# Substitutions in a minibinder against an Aliiroseovarius transcriptional regulator

A phenylalanine stands out from one helix of the target, flanked by a proline and two glycines that leave room around its ring. The target is a putative HTH-type transcriptional regulator from Aliiroseovarius, possibly a single domain of it. Every structure and binding outcome here comes from computational prediction, not measurement.

Target sequence: MNKPDSVLSDLRDQAHMTRTSSAGWMLQRLACMTDTQMQARLKAHGLKMDHFIVLMALTEKEGASQTEIGEGLRIAGYTVSRALDALEKRELVERKQDEQSRRTHRVFLTDEGQALMPVIFGIIGEQNKALLGQLSPDDQREFLRLLTLLTNAAGSDCG

Starting binder, 86 residues: MKSYAEKFREIYKEMIEELKKQGLDTRLAYGLLIVFAAKSFFPGLSAKDYVENVPEVKKGYAFLEKVFEKTPKGKEVFEKFEKLIL

In silico complex, binder last:
Amino acid sequence: MNKPDSVLSDLRDQAHMTRTSSAGWMLQRLACMTDTQMQARLKAHGLKMDHFIVLMALTEKEGASQTEIGEGLRIAGYTVSRALDALEKRELVERKQDEQSRRTHRVFLTDEGQALMPVIFGIIGEQNKALLGQLSPDDQREFLRLLTLLTNAAGSDCG
Amino acid sequence: MKSYAEKFREIYKEMIEELKKQGLDTRLAYGLLIVFAAKSFFPGLSAKDYVENVPEVKKGYAFLEKVFEKTPKGKEVFEKFEKLIL
Repeated sequence: MNKPDSVLSDLRDQAHMTRTSSAGWMLQRLACMTDTQMQARLKAHGLKMDHFIVLMALTEKEGASQTEIGEGLRIAGYTVSRALDALEKRELVERKQDEQSRRTHRVFLTDEGQALMPVIFGIIGEQNKALLGQLSPDDQREFLRLLTLLTNAAGSDCG
Repeated sequence: MKSYAEKFREIYKEMIEELKKQGLDTRLAYGLLIVFAAKSFFPGLSAKDYVENVPEVKKGYAFLEKVFEKTPKGKEVFEKFEKLIL
């Protein structure tokens, strides 16, 4: 006959196993791992996450205003401004006054900013290998297929 | 010891300089980033197969090849890209 303390310990272990086997918990854990590892990889190149996100946004839409960048990325204007200041000091971006609105500055990658993008894409690739590398190639393709299905169904609410 | 991405960055800088010398928009080189990205982002994808078999990529790649073929330096730079990526 099991003692009450032993039964309680077994039930608590099972509850922990159940929670940590859920998709939501596992997705949160993988996201945290990915974010931590991306920050470390970027730091090795003198970059912060906010710099990375702004650089990617500019590759997708050059000439965006600071306001458009902030709205598109759903981040505070002061965060965008600080990132742009840091990137401009490194000669990776430049601000140009809009010809049609003197109060608006349009943001562009410089030649050095454009030349950095292969390294940025390489960092993403290294992170993808770290995330998926334990899976067979077939399982990686199936995982990506399932993730795509879920992210398409989720819509745009998370930015 | 340079990483694969750092080797490509050096070639990419040469591409930017060649585009500038031809008076062209340096952002045309972004089309080659897509080929590099596909190799890095999608497991098991051959960059060569991607270029040869995806119609939009094939058209863009052929356009860029013609751009770089206009000068001996451009051709040399594009061949470096092909040897590294494909």

The binder's first helix runs along target residues Asp111 to Val119, and its second crosses target Phe121. Each mutant is made from the working design, the best so far, and compared with it.

## R9K and I16V

With R9K and I16V, the binder may well bind far less avidly. On its first helix, Arg9 hydrogen-bonds to the backbone of target Ala115, while Ile16 rests against target Asp111, Gln114 and Ala115. Both replacements keep the general chemistry but are smaller. The mutant has no reliable pose, so the cause stays open.

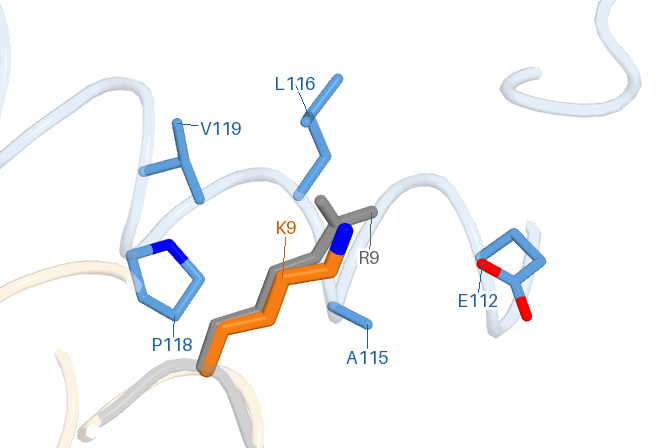
R9K near target Ala115, Leu116 and Val119, with the old side chain gray, the new one orange and target residues blue. Dashes in these pictures mark polar contacts in a single prediction; a bond that most other predictions lack is treated as absent in the text.

## Y12E and F36L

Here is what Y12E and F36L do in the model: they lower affinity sharply. Binder Tyr12 lies over target Gln114, Ala115 and Pro118, and binder Phe36 meets target Phe121 and Gly122. No dependable complex emerges. Losing two rings may leave this largely nonpolar surface poorly covered.

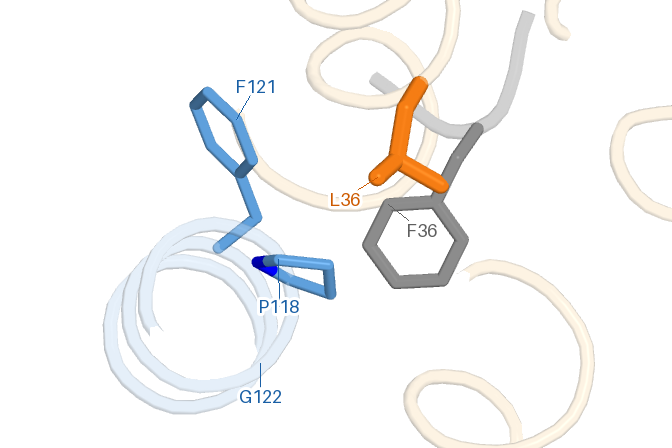
F36L near target Pro118, Phe121 and Gly122.

## S40M and S46N

The S40M/S46N mutant is predicted to be a stronger binder than the working design. On the second helix, Ser40 only grazes the target, whereas Met40 settles against target Phe121 and Gly122, and binder Phe36 gives up Gly122. Loop position 46 makes no lasting contact either way. Methionine's flexible, nonpolar reach is the likelier explanation, though it is not tested alone. Both substitutions carry forward.

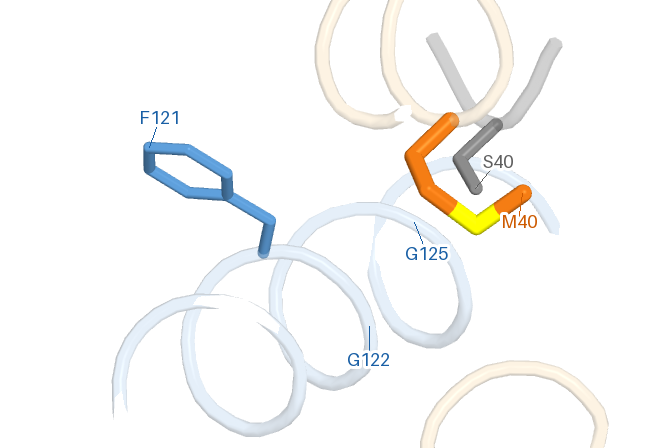
S40M near target Phe121, Gly122 and Gly125.

## K20H and Y30H

Predicted affinity for K20H with Y30H is compromised. Binder Lys20 forms a salt bridge with target Asp111, which the shorter, mostly neutral histidine scarcely reaches. Position 30 only brushes target Thr59 before and after. Binder Thr26 also loses its hydrogen bond to target Gln114, so thinner polar contacts may be the cost.

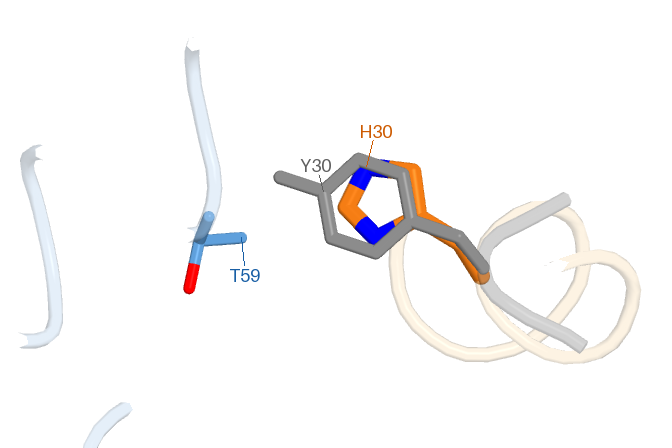
Y30H near target Thr59.

## T26H and F36H

Against the target, the T26H/F36H mutant is computed to perform far worse than the working design. Binder Thr26 hydrogen-bonds to target Asp111 and Gln114, and Phe36 lies against target Pro118 and Phe121. The mutant cannot be placed with confidence. Histidine may be too bulky at 26, too polar at 36, or both.

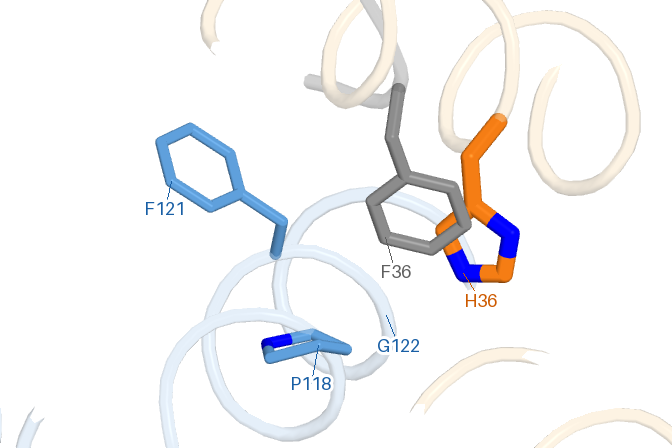
F36H near target Pro118, Phe121 and Gly122.

## R27A and L33Y

With R27A and L33Y, the binder is expected to hold the target much more weakly. Binder Arg27 pairs with Glu62 in a target loop, and Leu33 nestles among target Met117, Pro118 and Phe121. Alanine cannot form that salt bridge, and tyrosine may crowd the leucine's niche, but no trustworthy pose is available to show either effect.

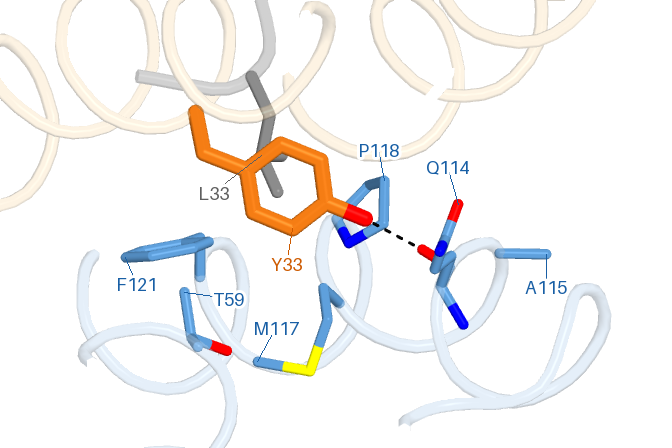
L33Y near target Met117, Pro118 and Phe121.

## Y12R and R27S

Y12R and R27S together lower predicted affinity steeply. The binder trades the ring covering target Gln114, Ala115 and Pro118 for a charged chain, and loses the charge that pairs with target Glu62. Its placement becomes uncertain, and either substitution could be responsible.

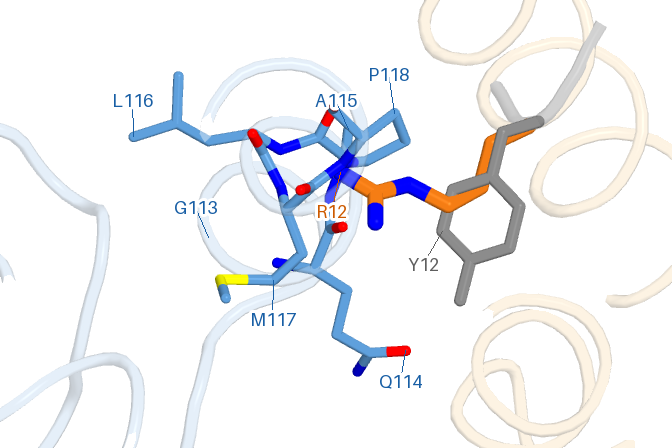
Y12R near target Gln114, Ala115 and Pro118, with the mutant laid onto the earlier design's pose.

## F8D and P43I

The F8D/P43I mutant is modelled as by far the weaker binder. Binder Phe8 touches target Pro118, and Pro43, in a loop, touches target Leu144. No convincing pose remains. Aspartate is a poor partner for a nonpolar proline ring, and replacing Pro43 may also reshape the loop.

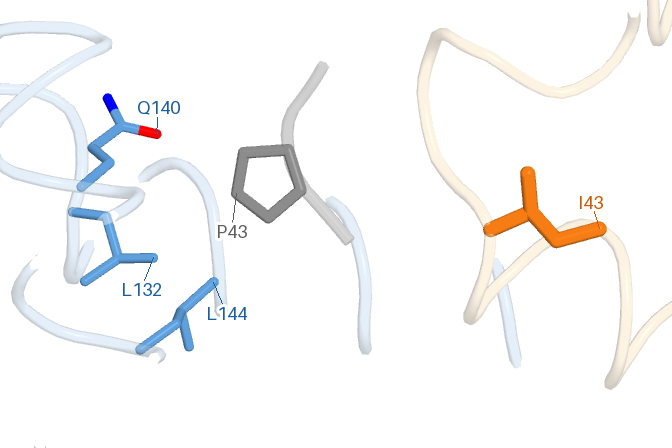
P43I near target Leu132, Gln140 and Leu144, with the mutant laid onto the earlier design's pose.

## R9Q and I16L

Predicted affinity for R9Q with I16L is improved. Binder Gln9 keeps the hydrogen bond to the backbone of target Ala115 and the packing against Pro118 and Val119, but drops arginine's salt bridge to target Glu112. Leu16 retains only target Ala115 among isoleucine's partners. Fewer contacts do not explain a gain, though leucine generally suits a helix better than isoleucine. Both substitutions join the working design.

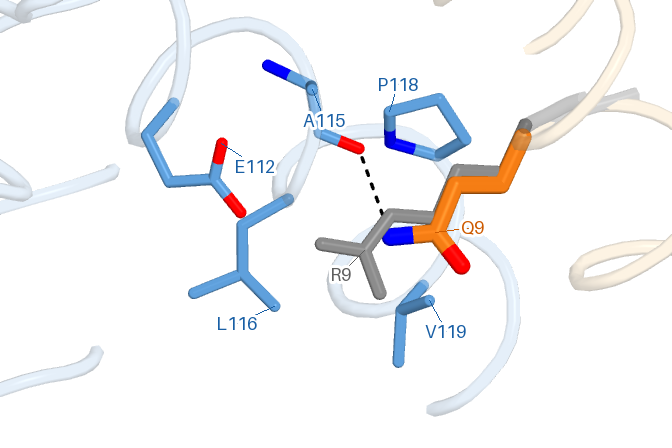
R9Q near target Glu112, Ala115, Pro118 and Val119.

## Y12Q

Against the target, Y12Q is predicted to perform far worse than the working design. Binder Tyr12 now hydrogen-bonds to target Gln114 as well as covering Ala115 and Pro118. Glutamine can also hydrogen-bond, yet gives no reliable pose. This lone substitution suggests that the broad ring matters, consistent with the glutamate and arginine mutants.

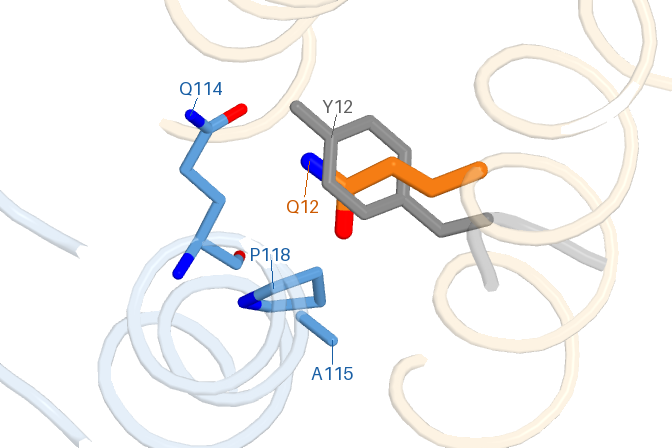
Y12Q near target Gln114, Ala115 and Pro118.

## L16A and M40Y

With L16A and M40Y, the binder may well bind much less tightly. Binder Leu16 rests on target Ala115, and Met40 lies along target Phe121, Gly122 and Gly125. The model finds no firm arrangement. Alanine may leave a gap, while a rigid tyrosine may not follow the helix surface as methionine does.

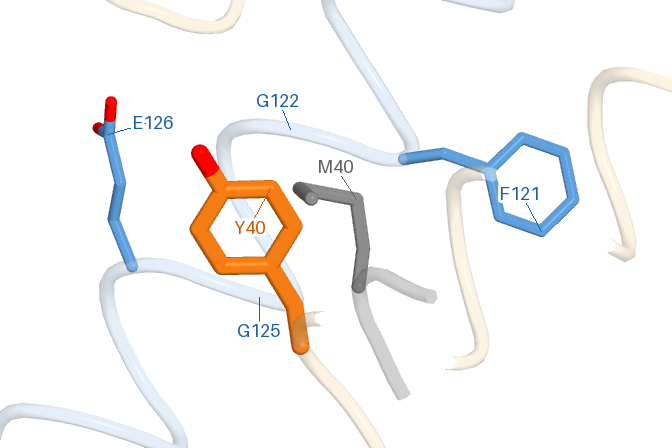
M40Y near target Phe121, Gly122, Gly125 and Glu126.

## G31P

Here is what G31P does: it raises predicted affinity. Neither glycine nor proline at this second-helix position makes steady contact with the target, though binder Leu16 shifts from target Ala115 to Asp111. Proline often disturbs helices, and the contacts do not explain this gain; a change in backbone shape or stiffness is possible. Pro31 is kept.

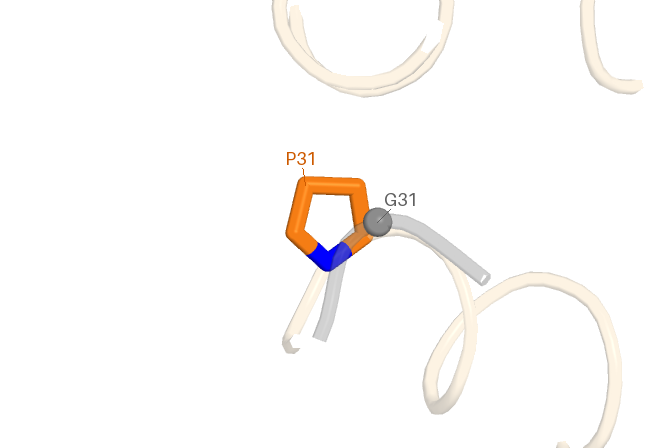
G31P, with no target residue close enough to be drawn.

## A5V and L33F

The A5V/L33F mutant is predicted to be much the weaker binder. Binder Val5 reaches target Val119 and Gly122, which alanine only skims, and Phe33 keeps leucine's partners, target Met117, Pro118 and Phe121. However, binder Gln9 leaves target Pro118, Tyr12 loses its hydrogen bond to target Gln114, and Leu16 slides back to target Ala115. Extra bulk at either position may displace the first helix.

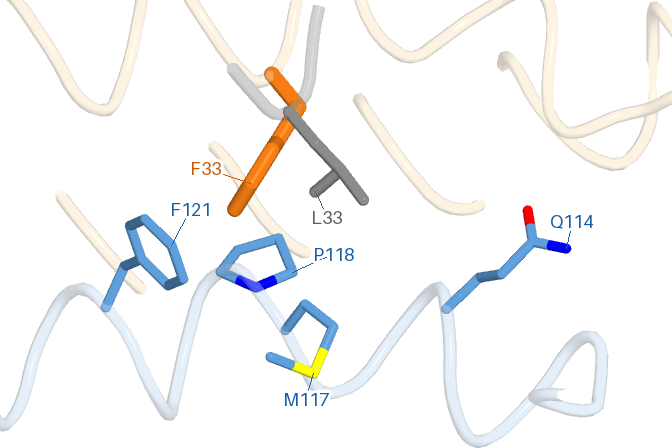
L33F near target Met117, Pro118 and Phe121.

## F36D and A37M

Computed affinity for F36D with A37M is severely compromised. Binder Asp36 still touches target Phe121, but both it and binder Tyr12 lose target Pro118. Met37 adds target Met56 to alanine's contact with Phe121. That addition apparently cannot offset a charge placed against a nonpolar patch, although the two effects are not separated.

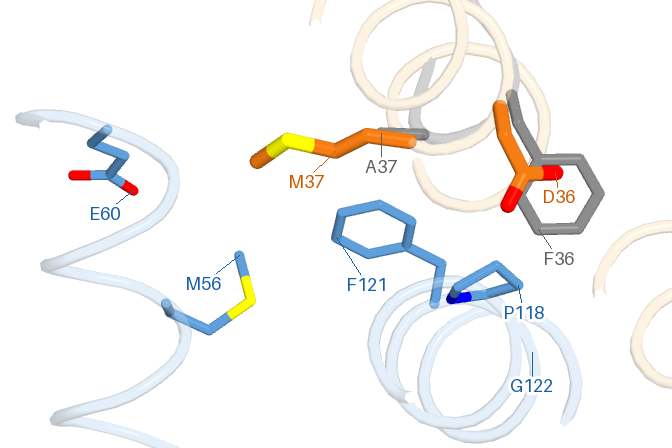
F36D and A37M near target Met56, Pro118 and Phe121.

## K20I and A37K

Against the target, the K20I/A37K mutant is predicted to perform about on par with the working design. Binder Ile20 forfeits the salt bridge to target Asp111, while Lys37 forms one with target Glu60 and touches Met56 and Phe121. Binder Phe41 loses target Phe121. Gains and losses may cancel, and the working design stays unchanged.

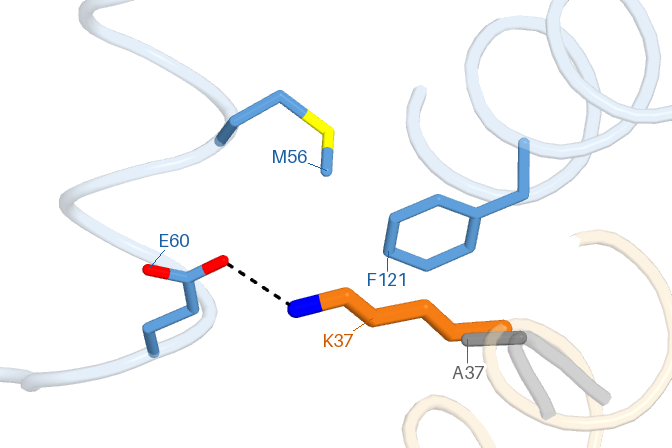
A37K near target Met56, Glu60 and Phe121.

## F36N

With F36N, the binder is expected to bind less avidly. Asn36 hardly reaches target Pro118 and Phe121, both of which phenylalanine packs against. Binder Tyr12 also loses Pro118, and Tyr30 loses a hydrogen bond to target Glu62. The large nonpolar ring probably steadies neighbouring contacts, in keeping with the leucine, histidine and aspartate mutants.

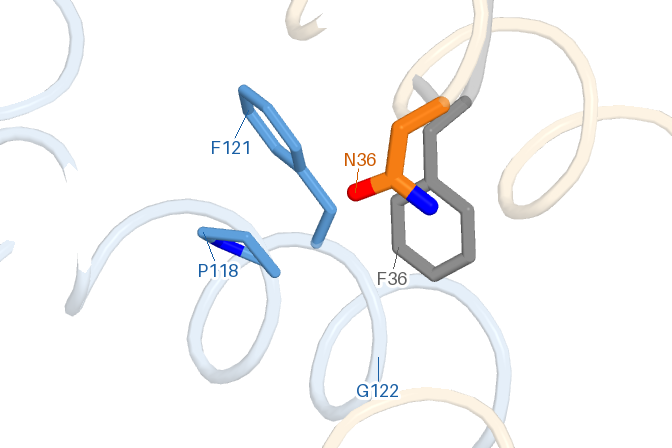
F36N near target Pro118, Phe121 and Gly122.

## L33Q

L33Q lowers modelled affinity sharply. Binder Gln33 gains a hydrogen bond to the backbone of target Gln114 and keeps Pro118 and Phe121, but loses Met117, while binder Tyr12 comes off target Pro118. One hydrogen bond seems poor payment for burying an amide. Alongside the tyrosine and phenylalanine mutants, this suggests a niche suited to leucine's size and nonpolar character.

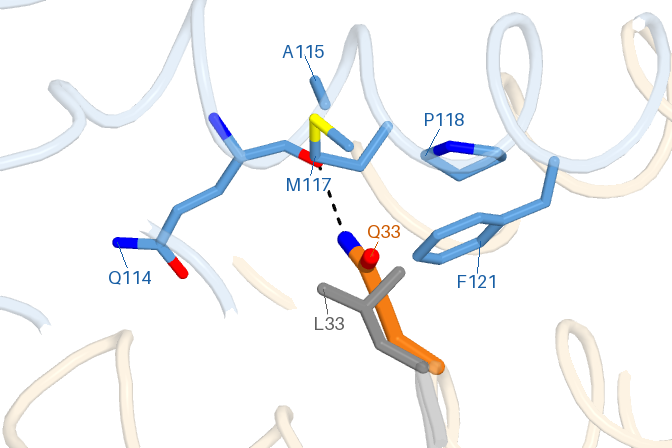
L33Q near target Gln114, Met117, Pro118 and Phe121.

## The final design and what the target wants

The best design carries R9Q, I16L, G31P, S40M and S46N. It is predicted to bind far better than the start, with a confidently modelled interface.

Final sequence: MKSYAEKFQEIYKEMLEELKKQGLDTRLAYPLLIVFAAKMFFPGLNAKDYVENVPEVKKGYAFLEKVFEKTPKGKEVFEKFEKLIL

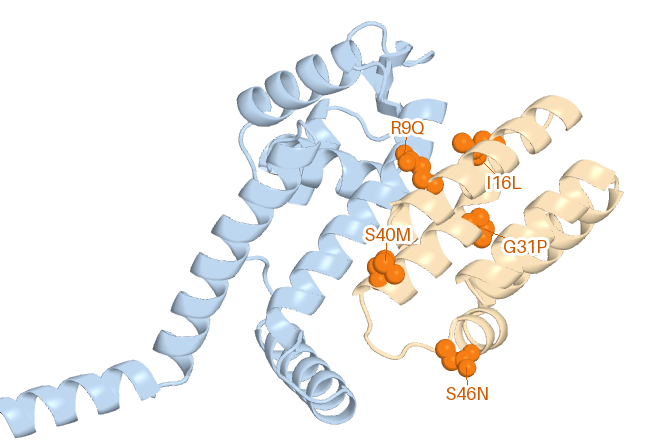
The final complex, with the target pale blue, the binder pale orange and side chains that differ from the start as orange spheres.

The predictions favor nonpolar coverage of target Pro118 and Phe121. Single substitutions give the clearest support for three binder residues: tyrosine at 12, leucine at 33 and phenylalanine at 36. Binder Phe8 adds to the cover over Pro118, and Ala37, Met40 and Phe41 surround Phe121, with the flexible methionine extending over the target's two glycines.

Around this core, the favored design has polar partners: binder Gln9 for the backbone of target Ala115, Thr26 for target Asp111 and Gln114, and Arg27 and Tyr30 for target Glu62. Evidence for these comes only from paired substitutions. The bridge from binder Lys20 to Asp111 appears dispensable, at least when Lys37 supplies another. Leu16 and Pro31 belong to the favored design for reasons the contacts leave unclear.

The predictions argue against smaller or more polar replacements for the rings at binder positions 12 and 36, against a polar side chain at 33 and, less certainly, against aromatic bulk at 33 or 40. A new contact is a poor guide when the existing packing around Pro118 loosens.